Interviewer: The target is a Ner winged helix-turn-helix DNA-binding domain-containing protein from a BD1-7 clade bacterium, and the binder is an antibody Fv.

Target sequence: MSKLETTHSPAEDWHPEDIKAEIRKRCGSVAALAQANGYEKPRTFLNVLRMKYPKVEAIIADAIGVPAAEIWPSRYQDPIKIRPLNHRSVA

Starting design: VH: QVKLQQSGAEFVKAGASVKLSCKTSGYRSTSRRVHWVKQSPGQGLEWIGEILPSIGFINYNQKFKGKATLTVDKSSSTAYMHLNSLTSEDSAVYYCTSQYYSDSSWGQGTTVTVSS VL: DIELTQSPLSLPVSLGDQASISCTSSQSLPSRSLLNYRHWYLQKPGQSPKLLIYTRNNRASGVPDRFSGSGSGTDFTLKISRVEAADLGIYFCSQHRSAQVTFGGGTKLEIK

Predicted complex (target, then binder):
Amino acid sequence: MSKLETTHSPAEDWHPEDIKAEIRKRCGSVAALAQANGYEKPRTFLNVLRMKYPKVEAIIADAIGVPAAEIWPSRYQDPIKIRPLNHRSVA
Amino acid sequence: QVKLQQSGAEFVKAGASVKLSCKTSGYRSTSRRVHWVKQSPGQGLEWIGEILPSIGFINYNQKFKGKATLTVDKSSSTAYMHLNSLTSEDSAVYYCTSQYYSDSSWGQGTTVTVSS
Amino acid sequence: DIELTQSPLSLPVSLGDQASISCTSSQSLPSRSLLNYRHWYLQKPGQSPKLLIYTRNNRASGVPDRFSGSGSGTDFTLKISRVEAADLGIYFCSQHRSAQVTFGGGTKLEIK
């Protein structure tokens, strides 16, 4: 991916069905992953597919081994529209 | 970063079984997958399978179904691999490894030597 | 099934040479399935493999900039701009696809 083109649209995010399919392949089911993480019912957990939900995004990223910014680029936008970053990298 | 510490070398007879251990620690170690890899003489690497500690869900390389069984004990943060019905072809170094994007750790390896 | 073919199997060099190792996957995934992660590892004698390059072209922490990864589609390449003695050993490519991992056969980087 070009670093100079890090402004991302929702069309670049993984399709919800691809996310669910990968969860099934890696975790058995969405319900199993949700329950292992304290979500007794998957309905709230699945809101991640429709809107920002950083806590659940991190859970899914860890479970399938793919960073959340790669699954949902539009939700982890870098301020790259400002080509020279004003904020210097810090530890 | 995940740290992986493996059990010591095993010297066993053909037909026996062995259970190898991989103690995990460090940041997010209980939520990160543990993979098992076989390194045969001649230095080839074969992926055996993976286990997700939080659920206990496992994916195997089809070649190793029936030979290897992966488990995890969450209370001790230890992943295990059981190898059954050992033959000389099972003599190898076995690694556990954790890989998440840039965060990569390998155990030191456990040598299994199977004698007739 | 995904197979990874590394080339060459043995790469004799003089210190200071540029080295290039290729890895070819039997399949490419559609862009919608971005789980096709390609990594490079170095295993020095008596040691565990260590990550050099993750996700095609990113250097792992502490890896010098003389190591670079590139590639697209089915092909990816590791280059070493100036080989040092510490670089000698066996290089493996890997590909992670939908809960399966495949390794290349290895390339031994050794002195002529």

How does the antibody sit?

Designer: Every structure and binding effect here is a computed prediction, with no laboratory measurement behind it. Numbering runs sequentially along each chain. VH Arg28, Ser31 and Arg32 converge on target Asp62, while VH Glu50 forms a salt bridge with target Arg26. VH Leu52, Ile55 and Phe57 surround target Cys27, and VH Tyr100 and Tyr101 lie along the target's Ala61 to Pro67 stretch. VL reaches target Trp14, Glu22, Val66 and Glu70.

Interviewer: If the first trial makes VH Arg33Ser, VH Ile55Lys and VL Tyr37Met, do we lose affinity?

Designer: Yes, predicted affinity falls sharply, with no reliable pose. Arg33 normally hydrogen-bonds to the target backbone, Ile55 covers target Cys27, Ala32 and Leu33, and Tyr37 hydrogen-bonds to target Glu70. Lysine plausibly suits that nonpolar patch poorly, but any of the mutations could be responsible. The start remains the working design.

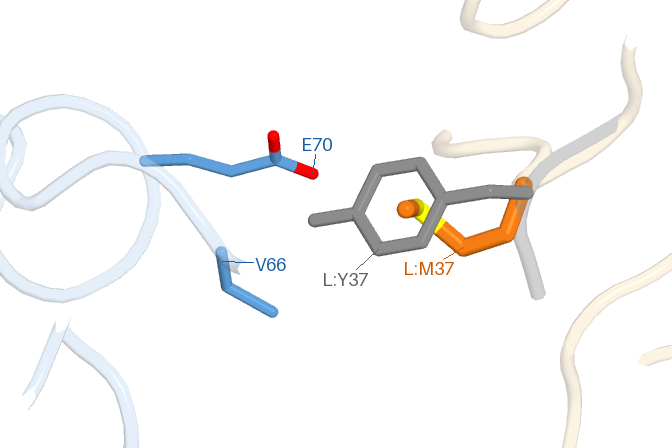
VL Tyr37Met overlaid on the earlier pose near target Val66 and Glu70, with the old side chain gray, the new orange and the target blue. The close-ups each come from a single predicted structure, whose polar contacts are dashed; the description keeps to bonds found in a majority of the models.

Interviewer: Do VH Arg33Glu, VH Tyr101Ser and VL Leu35Val give better affinity than the working design has?

Designer: No, far poorer predicted affinity, and no dependable pose. Besides reversing a charge, they shrink the side chains touching target Pro67 (Tyr101) and Trp14, Glu22 and Val66 (Leu35), which may cost packing.

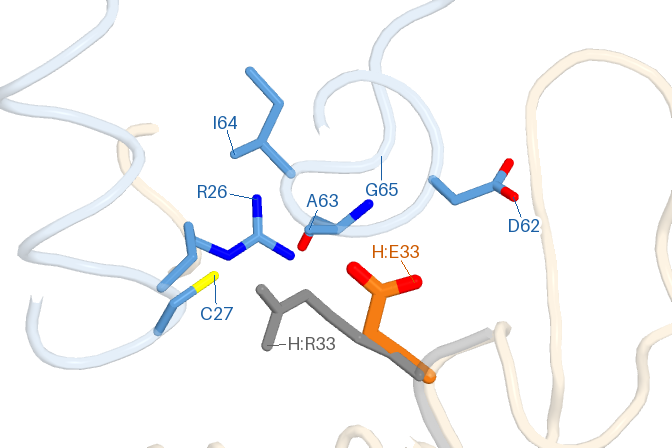
VH Arg33Glu overlaid on the earlier pose near target Arg26, Asp62 and Ala63.

Interviewer: VH Arg32His, Glu50Tyr and Leu52Ile: keep or toss, binding-wise?

Designer: Toss; modelled binding worsens. Ile52 still touches target Cys27, but His32 gives up the salt bridge to target Asp62, and Tyr50 trades the one to target Arg26 for a backbone hydrogen bond. The pose shifts, and VH Arg28 leaves Asp62 too. New hydrogen bonds apparently cannot replace those charge pairs.

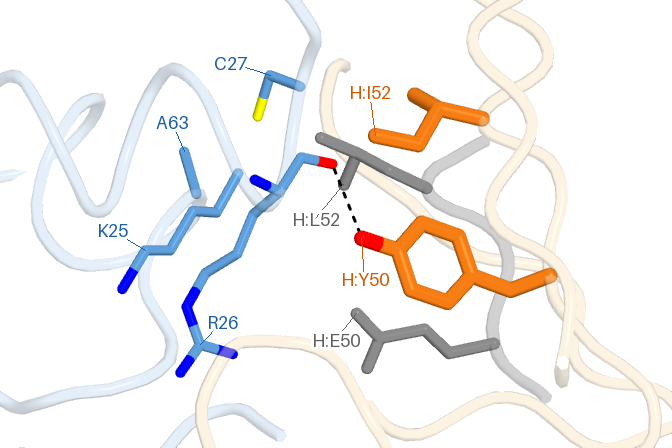
VH Leu52Ile and Glu50Tyr beside target Arg26 and Cys27.

Interviewer: Does VH Tyr100Leu cost us affinity?

Designer: No, predicted affinity is about the same. Leucine lacks the ring's steady contact with target Ala61, Asp62 and Gly65, but VH Tyr101 picks up Gly65 and Val66, perhaps compensating. Without a gain, the working design stays.

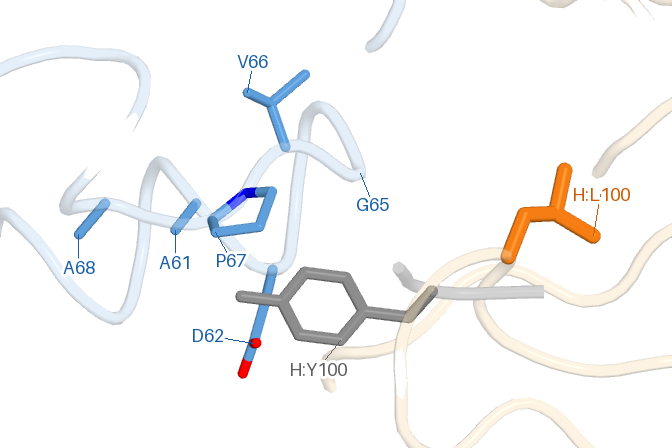
VH Tyr100Leu beside target Ala61, Asp62 and Gly65.

Interviewer: Do VH Phe57Leu, VL Arg32Ile and VL Tyr37Arg improve affinity?

Designer: No, predicted affinity is much poorer, and the pose is uncertain. They remove the ring lying over target Arg26 to Gly28, a hydrogen bond to target Asp13's backbone, and the tyrosine against target Val66 and Glu70. Those losses cannot be separated.

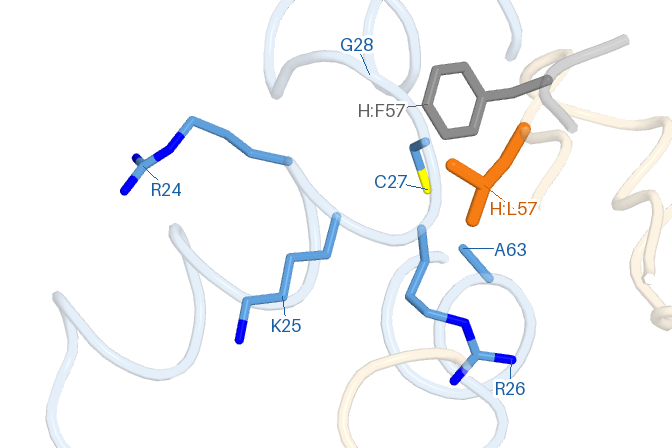
VH Phe57Leu overlaid on the earlier pose near target Arg26, Cys27 and Gly28.

Interviewer: VH Tyr100Phe: keep or toss?

Designer: Keep; predicted binding improves, making this the working design. The ring retains target Ala61 and Gly65 and trades Asp62 for Val66 and Pro67, while VL Ser98 gains a backbone hydrogen bond to target Arg26. Phenylalanine probably suits this largely nonpolar surface by offering more reach than leucine without tyrosine's hydroxyl.

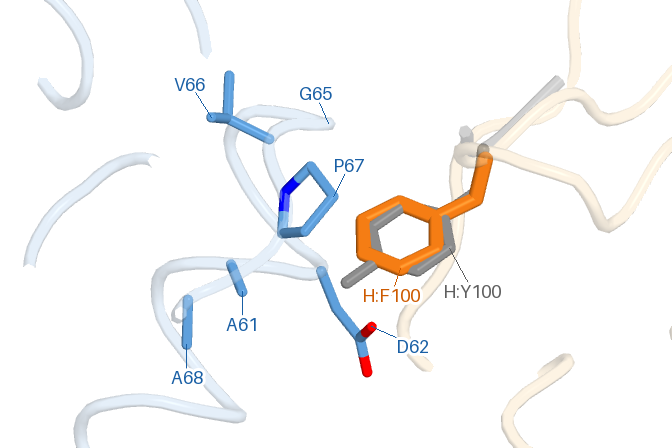
VH Tyr100Phe beside target Ala61, Gly65, Val66 and Pro67.

Interviewer: If we make VH Ser31Thr, VH Arg33Pro and VL Ala99Val, do we lose affinity?

Designer: No, the model says we gain it, and all three carry forward. Thr31 preserves the hydrogen bond to target Asp62. Pro33 only grazes the target, giving up arginine's backbone hydrogen bonds but removing a positive charge beside target Arg26. Val99 rests against target Lys25 and Arg26, which alanine scarcely reaches. Less repulsion and fuller packing may both help.

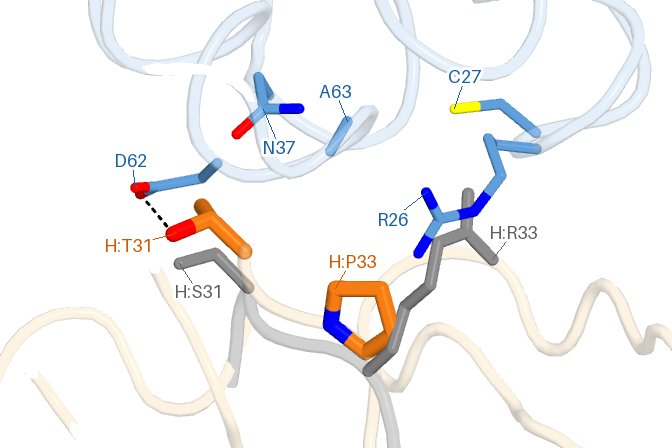
VH Arg33Pro and Ser31Thr near target Arg26, Asp62 and Ala63.

Interviewer: Do VL Pro30Ser, Leu35Ile and Gln100Ser beat the working design on affinity?

Designer: Yes, predicted affinity is better, so they join it. Ile35 holds target Trp14 and Glu22 and recovers Val66, which leucine no longer reaches by this stage. VL Leu34 gains target Asp18, though VL Val99 loses Arg26. Neither serine makes steady contact, but they might alter loop shape, so isoleucine cannot take sole credit.

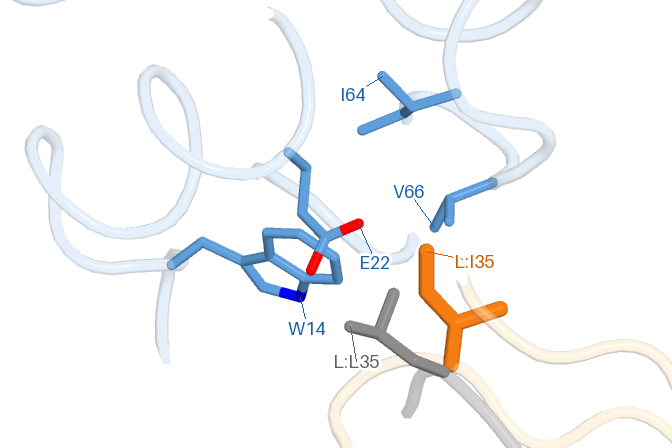
VL Leu35Ile beside target Trp14, Glu22 and Val66.

Interviewer: VH Arg28Lys, VH Ser54Ala and VL Leu34Phe: keep or toss?

Designer: Toss; computed binding worsens greatly. Yet Lys28 keeps the salt bridge to target Asp62, Phe34 still meets target Trp14 and Asp18, and position 54 is peripheral either way. The contacts do not explain the drop.

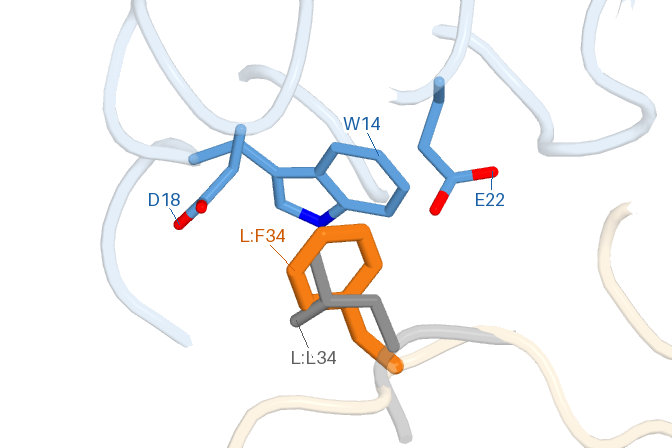
VL Leu34Phe beside target Trp14 and Asp18.

Interviewer: Do we lose affinity with VH Arg28Ala, VH Leu52Ile and VL Val99Leu?

Designer: Yes, predicted affinity falls steeply, and no trustworthy pose emerges. Alanine cannot form arginine's salt bridge with target Asp62, and the other mutations reshape side chains touching target Cys27 and Lys25. The missing charge is a suspect, though it is not isolated.

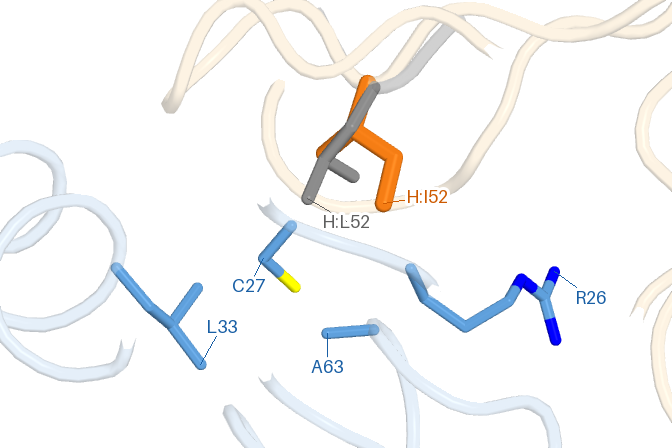
VH Leu52Ile overlaid on the earlier pose near target Cys27 and Leu33.

Interviewer: Does VH Tyr101Asp give better affinity?

Designer: No, far poorer in the prediction. Aspartate still touches target Pro67, but the pose moves, costing VH Phe57 its contact with target Gly28 and VH Asn59 its hydrogen bond to target Lys25's backbone. A small charged group probably partners proline poorly.

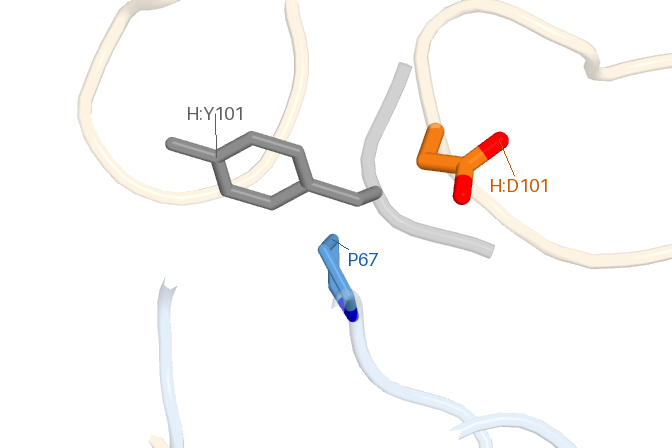
VH Tyr101Asp beside target Pro67, with the old binder overlaid on the new pose.

Interviewer: VH Tyr101Ile: keep or toss?

Designer: Toss; predicted binding worsens, though less than with aspartate. Isoleucine keeps target Pro67 and adds Val66, so extra nonpolar contact seems insufficient here.

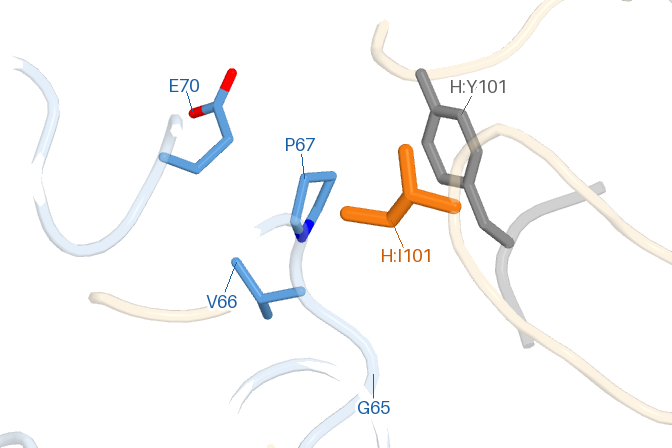
VH Tyr101Ile beside target Val66 and Pro67.

Interviewer: If we make VH Tyr101Phe, do we lose affinity?

Designer: Yes, predicted affinity falls a long way. The ring stays on target Pro67, but the pose shifts, separating VH Ile55 from target Ala32 and VH Asn59 from target Lys25. All three single replacements lack tyrosine's hydroxyl, so it may matter, although no hydrogen bond to the target shows why.

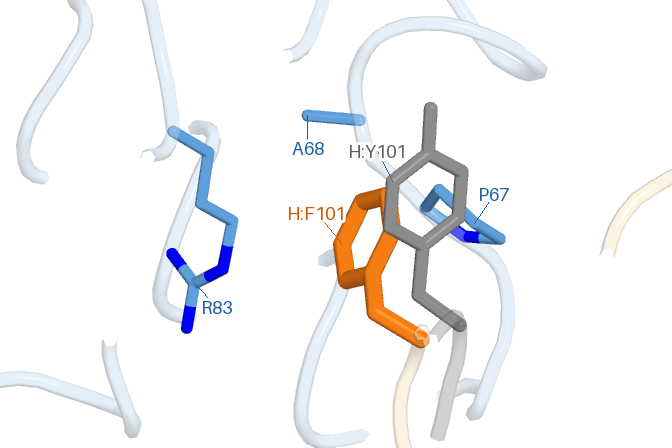
VH Tyr101Phe near target Pro67, Ala68 and Arg83, with the old binder overlaid on the new pose.

Interviewer: Do VH Ile55Val, VL Asn57Tyr and VL Ser98Thr improve on the working design's affinity?

Designer: No, predicted affinity is about equal, so they are not adopted. The shorter Val55 loses target Cys27, while Tyr57 newly reaches target His8. Thr98 keeps serine's hydrogen bonds and adds packing against target Glu22, Lys25 and Arg26, as VL Ile35 loses Glu22. Gains and losses may cancel.

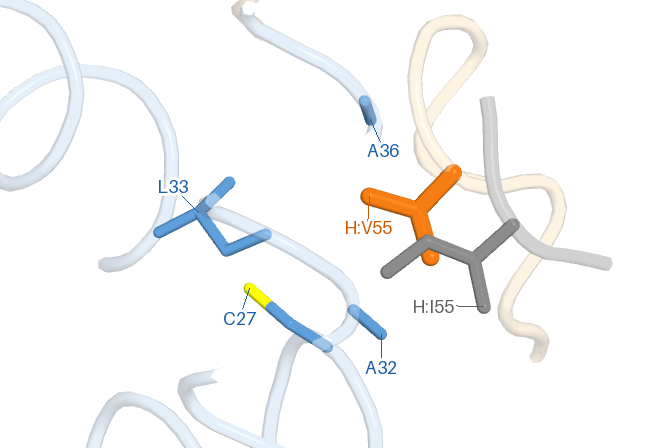
VH Ile55Val beside target Cys27, Ala32 and Leu33.

Interviewer: VH Arg32Ser, VH Phe57Met and VL Leu34Lys: keep or toss?

Designer: Toss; modelled binding is much worse. Ser32 loses the salt bridge to target Asp62, Met57 misses target Gly28, and Lys34 merely brushes the Trp14 region that leucine sits against. The pose also shifts, perhaps because several anchors loosen together.

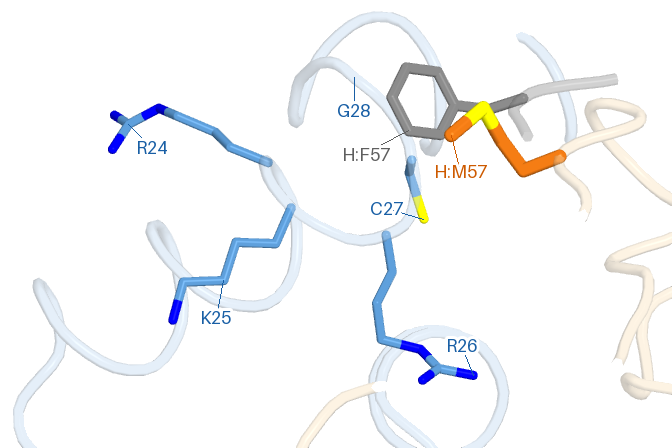
VH Phe57Met beside target Arg26, Cys27 and Gly28.

Interviewer: Which design comes out best overall?

Designer: The one carrying VH Ser31Thr, Arg33Pro and Tyr100Phe with VL Pro30Ser, Leu35Ile, Ala99Val and Gln100Ser. Its predicted binding is far better than the start's, and the interface is modelled with confidence.

Final design: VH: QVKLQQSGAEFVKAGASVKLSCKTSGYRSTTRPVHWVKQSPGQGLEWIGEILPSIGFINYNQKFKGKATLTVDKSSSTAYMHLNSLTSEDSAVYYCTSQFYSDSSWGQGTTVTVSS VL: DIELTQSPLSLPVSLGDQASISCTSSQSLSSRSLINYRHWYLQKPGQSPKLLIYTRNNRASGVPDRFSGSGSGTDFTLKISRVEAADLGIYFCSQHRSVSVTFGGGTKLEIK

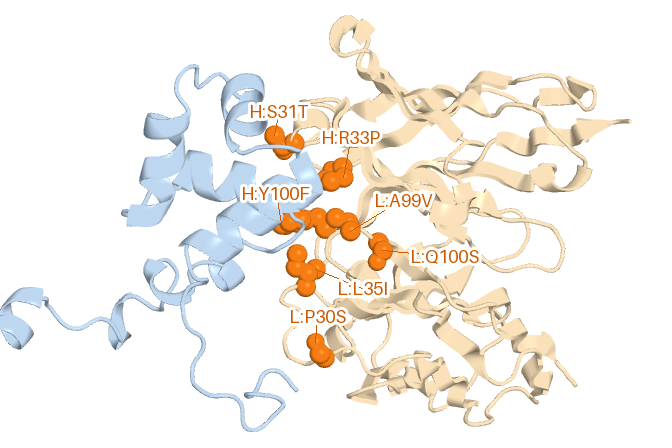
The whole final complex, with the target pale blue, the binder pale orange and side chains that differ from the start as orange spheres.

Interviewer: What does this target want from a binder?

Designer: The predictions favor matched charges flanking nonpolar packing. Target Asp62 takes VH Arg28 and Arg32, plus a hydroxyl at VH 31. Target Arg26 takes VH Glu50, with uncharged VH Pro33 nearby. VH Leu52, Ile55 and Phe57 cover the Cys27 patch, while VL Leu34, Ile35 and Val99 supply aliphatic contact around target Trp14 and Lys25. VH Asn59, VL Tyr37 and VL Ser98 provide hydrogen bonds to target Lys25, Glu70 and Glu22, respectively.

Most of that rests on grouped mutations or modelled contacts. The clearest evidence is along target Ala61 to Pro67, where the predictions favor phenylalanine at VH 100 but tyrosine at VH 101. They argue against replacing that tyrosine, breaking the salt bridges or putting charges on nonpolar patches, and against assuming that more contacts mean a better design.